A leucine amid the charged side chains of a helix marks this site on the Arm DNA-binding domain-containing protein from Steroidobacter sp. The binder is a nanobody, numbered sequentially along its chain. Every structure and binding outcome here is computed, not measured.

Target: MPLTNIQVEKAKPRDKHWKLFDEKGLYLLVSKDGHKWWRLKYRFGGRSDGKPGKAEKVLALGVFPEVSLKRAREKRDEARRLLADHIDPST

Starting nanobody: QVQLQESGGGLVQAGGSLRLSCTVSGRPISDLSLGWFRQAAGKGREFVAAMILILDITYHTDSVKGRFTISKDSAKNTMYLQMNSLKPEDTAVYYCAHVERAGGIRRPSGVDNWGQGTQVTVSS

Predicted complex (target, then binder):
């Protein structure tokens, strides 16, 4: 299920860093110290280990609450449009 | 509707520096993909540099890499092109450009809105 603003606001630190997933590769990384980072997991390019397939990559999209859930989704969608055009958003 | 106004062009000697400005009205630049193109006399418009502002990423054409720097000031809704180590072959009309689809920023045919242009002349 997609995230709500309440879930993002109420997310609390745990023993380890943990992830709160939205959709289409967007997640909120909640640190042990209570920091909340927006990240996008995606695939692009060749693997560093030489195996076939695309590399898994992570793009930082900013910090909650400076970057809202709505803004993080806008950033994700722009990054995904670049990926559809075969452009790595992690330049 | 996005409107673009360039400024900062002029005459400068080879080796000199110049900073171009592109002020945007209608929408915040933080939501936009913007670029610089240039057109020398008798030639088509060519890509110089671009910024996909929502992701804060930049591109430069090879011939200006290391000499030109694209940047922004969101409070002034303005994009800049800092041009250093200018050469006579940099002489052109410089245009600010806006695209709706960021993947089209490197081609003149992908541009949705152009500024009026500002002349840069580099004397030997």
């Amino acid at each position: 299920m997609p995230l709500t603003n309440i879930q993002v606001e109420k997310a609390k630190p745990r023993d380890k860093h943990w992830k709160l997933f939205d959709e289409k590769g967007l997640y909120l990384l909640v640190s042990k110290d209570g920091h909340k980072w927006w990240r996008l997991k995606y695939r692009f390019g060749g693997r560093s280990d030489g195996k076939p397939g695309k590399a898994e990559k992570v793009l930082a999209l900013g910090v909650f609450p400076e970057v809202s859930l709505k803004r993080a989704r806008e950033k994700r969608d722009e990054a995904r449009r670049l990926l559809a055009d075969h452009i790595d958003p992690s330049t | 509707q996005v409107q673009l106004q360039e400024s900062g062009g002029g005459l400068v000697q080879a080796g000199g520096s110049l900073r171009l400005s592109c002020t945007v009205s209608g929408r915040p630049i933080s939501d936009l993909s913007l670029g610089w193109f240039r057109q020398a006399a008798g030639k088509g418009r060519e890509f110089v540099a671009a910024m996909i502002l929502i992701l804060d990423i930049t591109y430069h054409t090879d011939s200006v890499k290391g000499r030109f720097t694209i940047s922004k000031d969101s409070a002034k809704n303005t994009m800049y092109l800092q041009m250093n180590s200018l050469k006579p072959e940099d002489t052109a009309v410089y245009y600010c450009a806006h695209v709706e689809r960021a993947g089209g920023i490197r081609r003149p045919s992908g541009v949705d809105n152009w500024g009026q242009g500002t002349q840069v002349t580099v004397s030997s």

The site runs along the target's helix from R71 to D85, taking in that leucine, L82, and extends to loop residues I87, P89 and T91. Each round mutates the reference, meaning the best nanobody so far.

Round 1 makes G103P in CDR3, where the glycine only grazes target L82, D85 and I87. The predicted binding call is a large loss. Proline rests against target R81, L82 and D85, and binder A102 gains a backbone hydrogen bond to target E78. However, binder R101 now lies near target R81, so repulsion and a stiffer loop may outweigh the added contact.

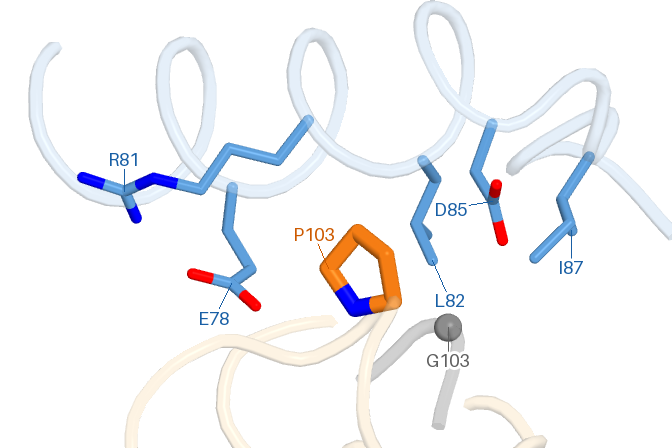
G103P near target E78, R81, L82, D85 and I87, with the old side chain gray, the new one orange and target residues blue. The close-ups each come from a single predicted structure, whose polar contacts are dashed; some don't hold up in repeat predictions, and the text doesn't count them.

Round 2 replaces the same loosely engaged glycine with G103S. Predicted binding improves. Serine sits against target D85 and hydrogen bonds to it, probably because a small hydroxyl donor suits the carboxylate without crowding it. This design becomes the reference.

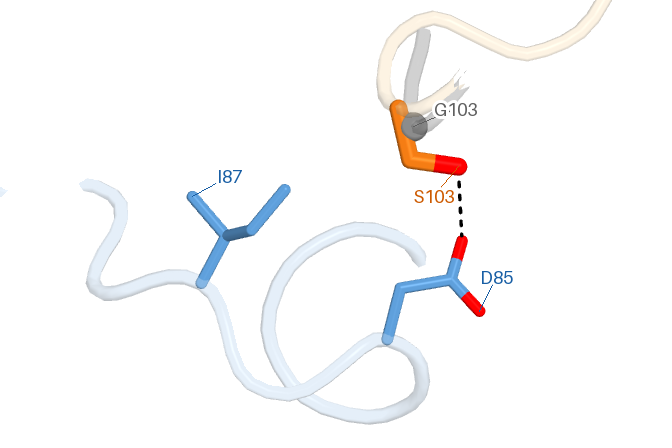
G103S near target D85 and I87.

Round 3 tries I52Y in CDR2, where isoleucine rests on target L82. The predicted effect is much weaker binding. The variant has no reliable modelled placement, so there are no contacts to read, but tyrosine may be too bulky here.

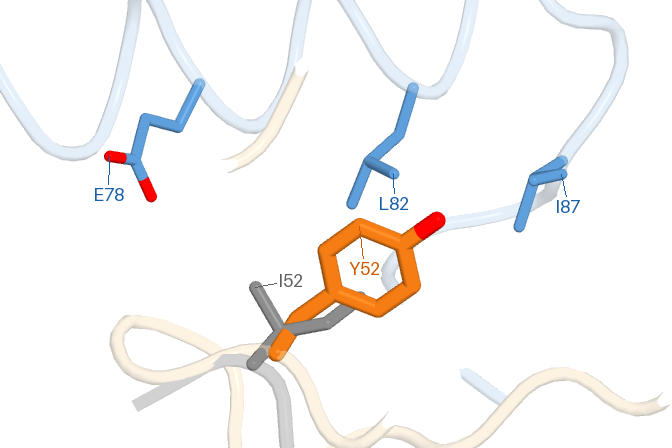
I52Y near target E78, L82 and I87.

In round 4, S103R replaces the serine bonded to target D85. The computed call is a heavy loss. Arginine still touches D85, but the hydrogen bond goes, as does the reference's salt bridge from binder R101 to D85. A second long, positive side chain may get in the way of the first.

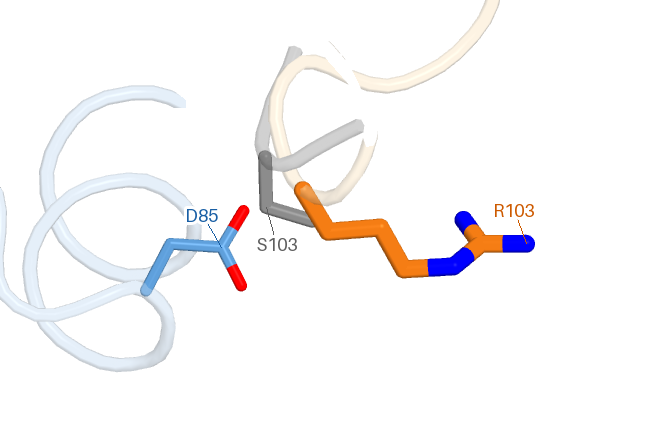
S103R near target D85, with the old binder laid onto the new pose.

Round 5 introduces L55V at a CDR2 leucine lying against target K75, E78 and A79. Modelled binding declines sharply. No dependable pose emerges; the shorter, beta-branched valine may fit this surface poorly despite being hydrophobic too.

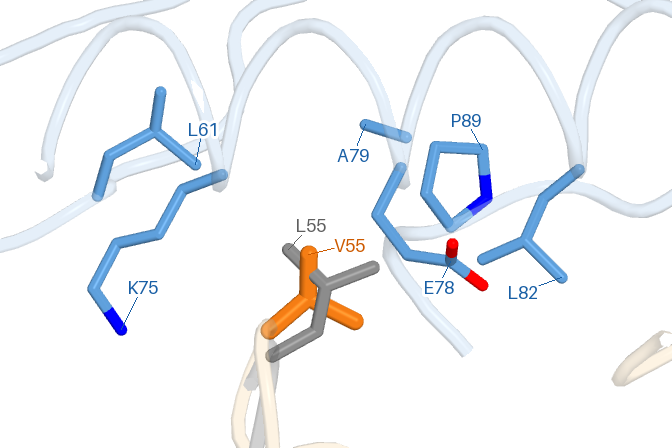
L55V near target L61, K75, E78, A79 and L82.

Round 6 makes S33P in CDR1, at a serine with no lasting target contact. Binding is expected to get much weaker. Proline makes no steady contact either, and binder S30 loses its backbone hydrogen bond to target R71, which suggests that the ring distorts CDR1.

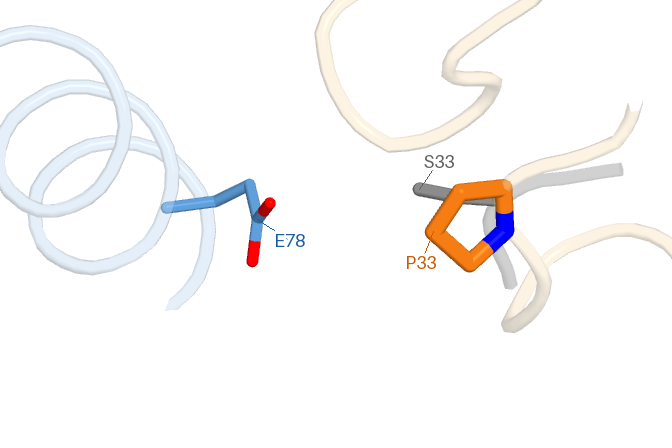
S33P near target E78.

Round 7 turns to that S30, whose backbone bonds to target R71, with S30D. The predicted call is essentially no change. Aspartate keeps the bond, as one would expect of a main-chain contact, but forms no salt bridge. The reference retains serine.

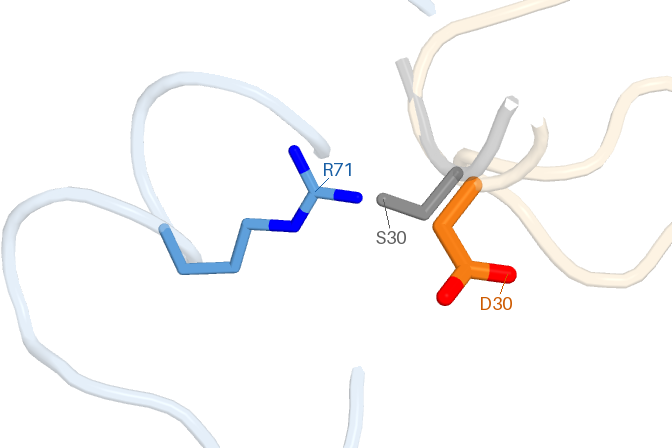
S30D near target R71.

Round 8 puts I52T in place of the isoleucine on target L82. Predicted binding falls steeply. Threonine gives up L82 and only brushes target E78. Taken with the tyrosine result, this suggests that the position needs a medium-sized aliphatic side chain.

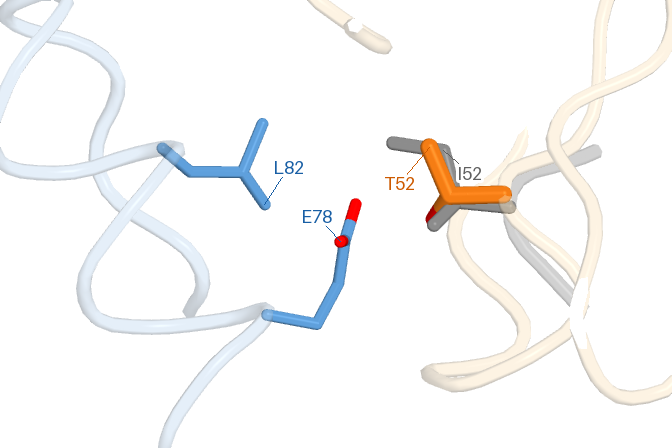
I52T near target E78 and L82.

Round 9 tests S103E, again replacing the hydroxyl that bonds to target D85. The expected effect is far weaker binding. The complex cannot be modelled with confidence, and repulsion between glutamate and D85 is a plausible cause.

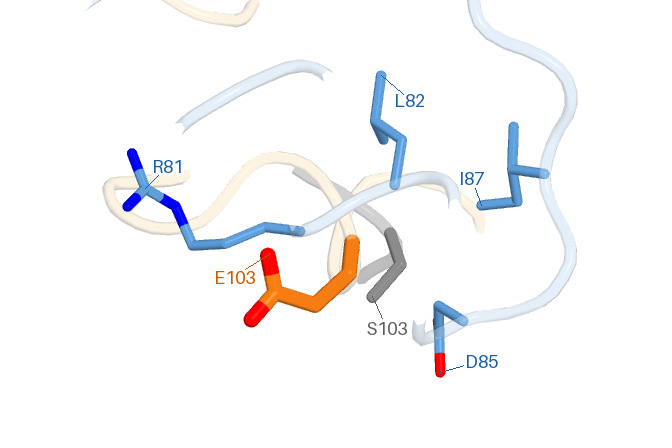
S103E near target R81, L82, D85 and I87.

In round 10, D31P replaces the CDR1 aspartate that forms a salt bridge with target R71. The computed call is a large loss. Proline has no stable contact, and the backbone bond from binder S30 to R71 also disappears. Losing the charge and constraining the loop probably both contribute.

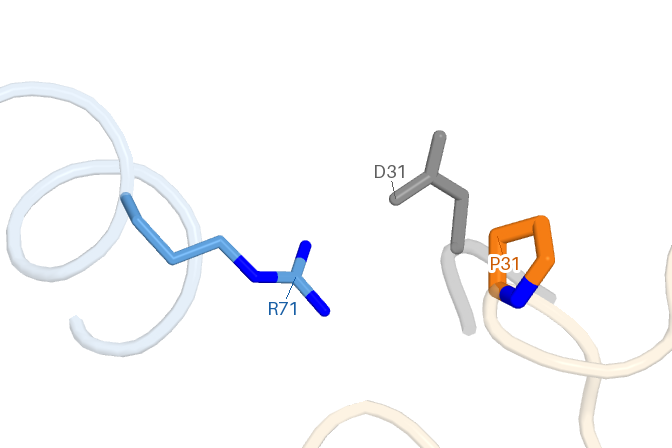
D31P near target R71.

Round 11 makes S103D at the serine paired with target D85. Modelled binding drops sharply, and the pose is uncertain. Aspartate fares badly just as glutamate does, so the trouble seems to be a negative charge beside D85, whatever its reach.

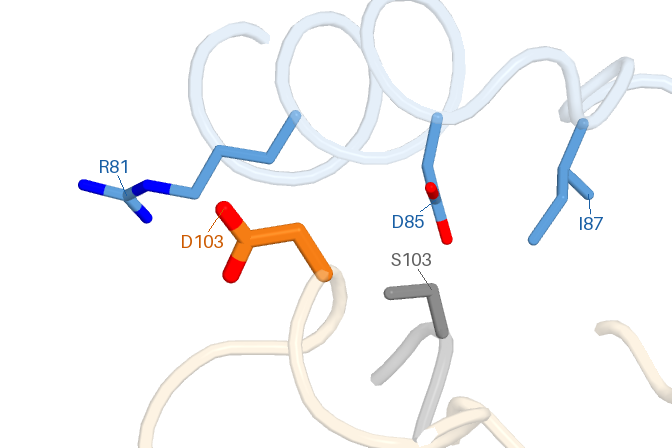
S103D near target R81, D85 and I87.

Round 12 tries L55F at the leucine covering target K75, E78 and A79. Binding is expected to become much weaker. No trustworthy arrangement of the two proteins is found. With both a smaller and a larger hydrophobic residue losing, leucine's particular shape appears to matter.

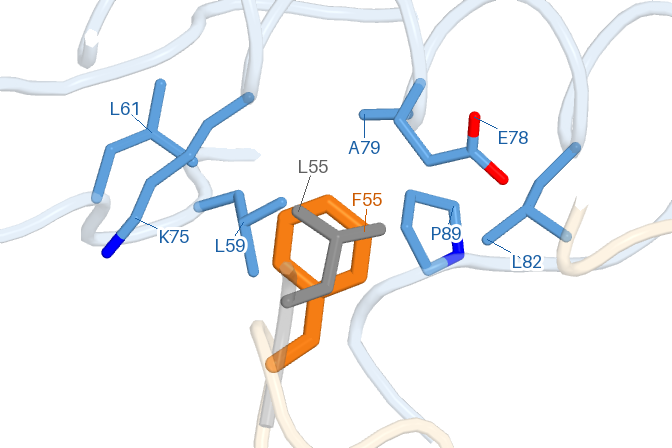
L55F near target L61, K75, E78, A79 and L82.

Round 13 introduces R101N in CDR3, where arginine forms a salt bridge with target D85. The predicted call is a major loss. Asparagine keeps no steady contact, presumably because it lacks both the length and the charge to pair with D85.

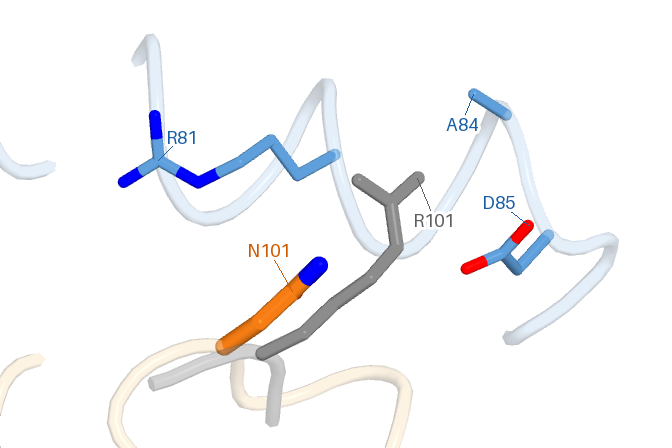
R101N near target R81, A84 and D85.

Round 14 makes A102N next door, at an alanine that lightly touches target E78 and L82. Computed binding declines steeply. Asparagine gains a hydrogen bond to E78, so the contacts do not explain the result. The larger polar group may cost more to accommodate than the bond returns.

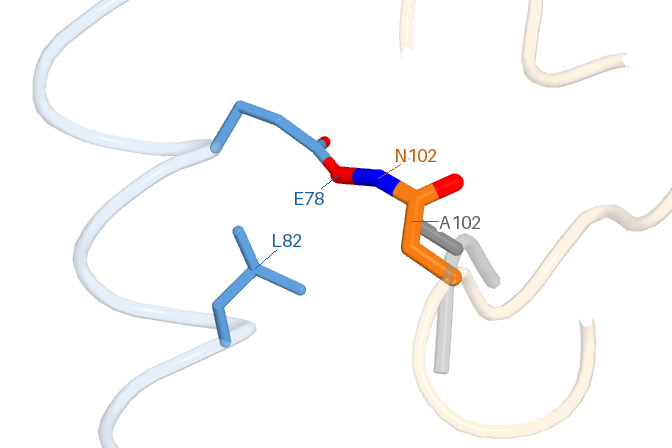
A102N near target E78 and L82.

Round 15 applies D31E to the aspartate bridging to target R71. The predicted effect is much weaker binding. Glutamate keeps the charge yet holds no consistent contact, which suggests that the bridge depends on aspartate's shorter reach.

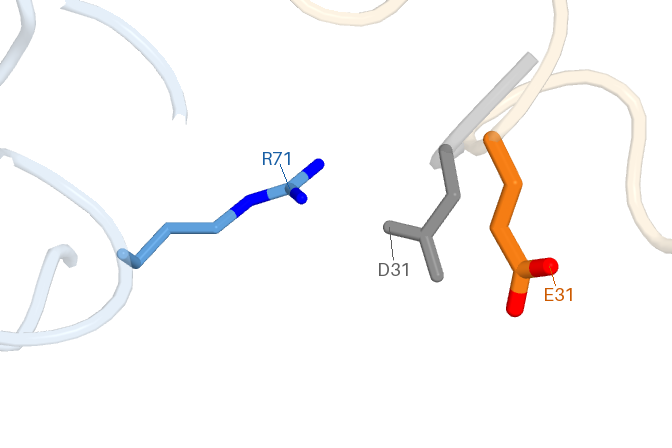
D31E near target R71.

Round 16 tests I54E in CDR2. The isoleucine lies across target R71, E74, K75 and E78, and its backbone hydrogen bonds to K75. The modelled call is a large loss, with no well-defined pose. Isoleucine probably covers the nonpolar stems of these charged residues, whereas glutamate would bring a negative charge close to E74 and E78.

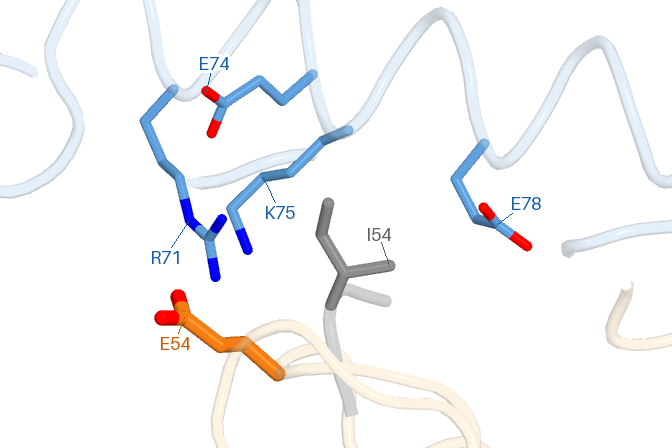
I54E near target R71, E74, K75 and E78, with the variant laid onto the earlier design's pose.

Round 17 makes G104L in CDR3, at a glycine with no steady target contact. Predicted binding improves. Leucine has no such contact either, so the interface offers no direct explanation; replacing a flexible glycine may steady the loop that carries binder R101 and S103. The mutation joins the reference.

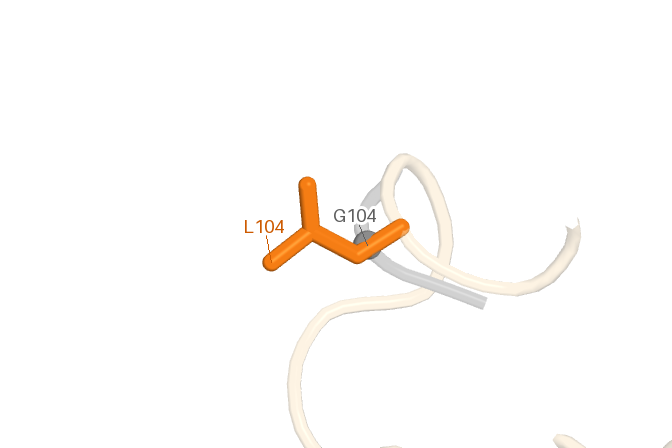
G104L, with no target residue close enough to be drawn.

The best design overall is G103S/G104L. It is predicted to bind far better than the starting nanobody, and its interface is modelled with confidence.

Final nanobody: QVQLQESGGGLVQAGGSLRLSCTVSGRPISDLSLGWFRQAAGKGREFVAAMILILDITYHTDSVKGRFTISKDSAKNTMYLQMNSLKPEDTAVYYCAHVERASLIRRPSGVDNWGQGTQVTVSS

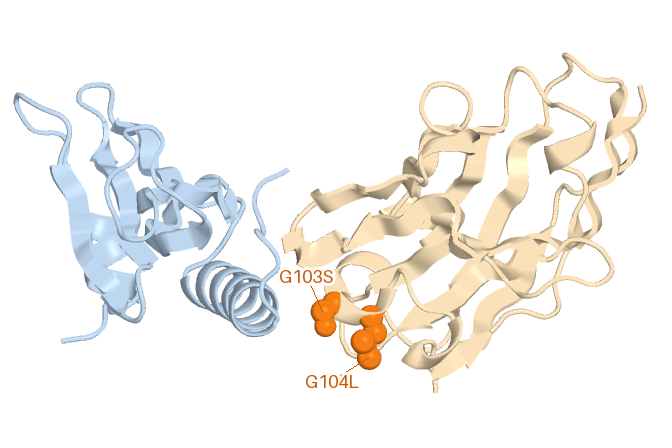
The whole final complex, with the target pale blue, the binder pale orange and the side chains that differ from the start as orange spheres.

The predictions favor a binder that covers the target's helix with aliphatic side chains and pairs with the charges at either end. In CDR2, that means I52 on target L82, I54 across target R71, E74, K75 and E78, and L55 against target K75, E78 and A79. Binder I57 also rests on target P89, although no round tests it.

At one end, target R71 is best served by aspartate at binder position 31 and a backbone hydrogen bond from position 30, where serine and aspartate do about equally well. At the other, target D85 favors arginine at binder position 101 and a small, neutral hydrogen bond donor, serine, at 103. Alanine is preferred to asparagine at 102, and leucine to glycine at 104.

The predictions argue against proline at binder positions 31, 33 and 103, charged side chains at 103, an acid at 54, and larger or smaller replacements at 52 and 55. Even the conservative D31E and L55V are predicted to cost heavily, so this surface appears to need the right side-chain shape as well as the right chemistry.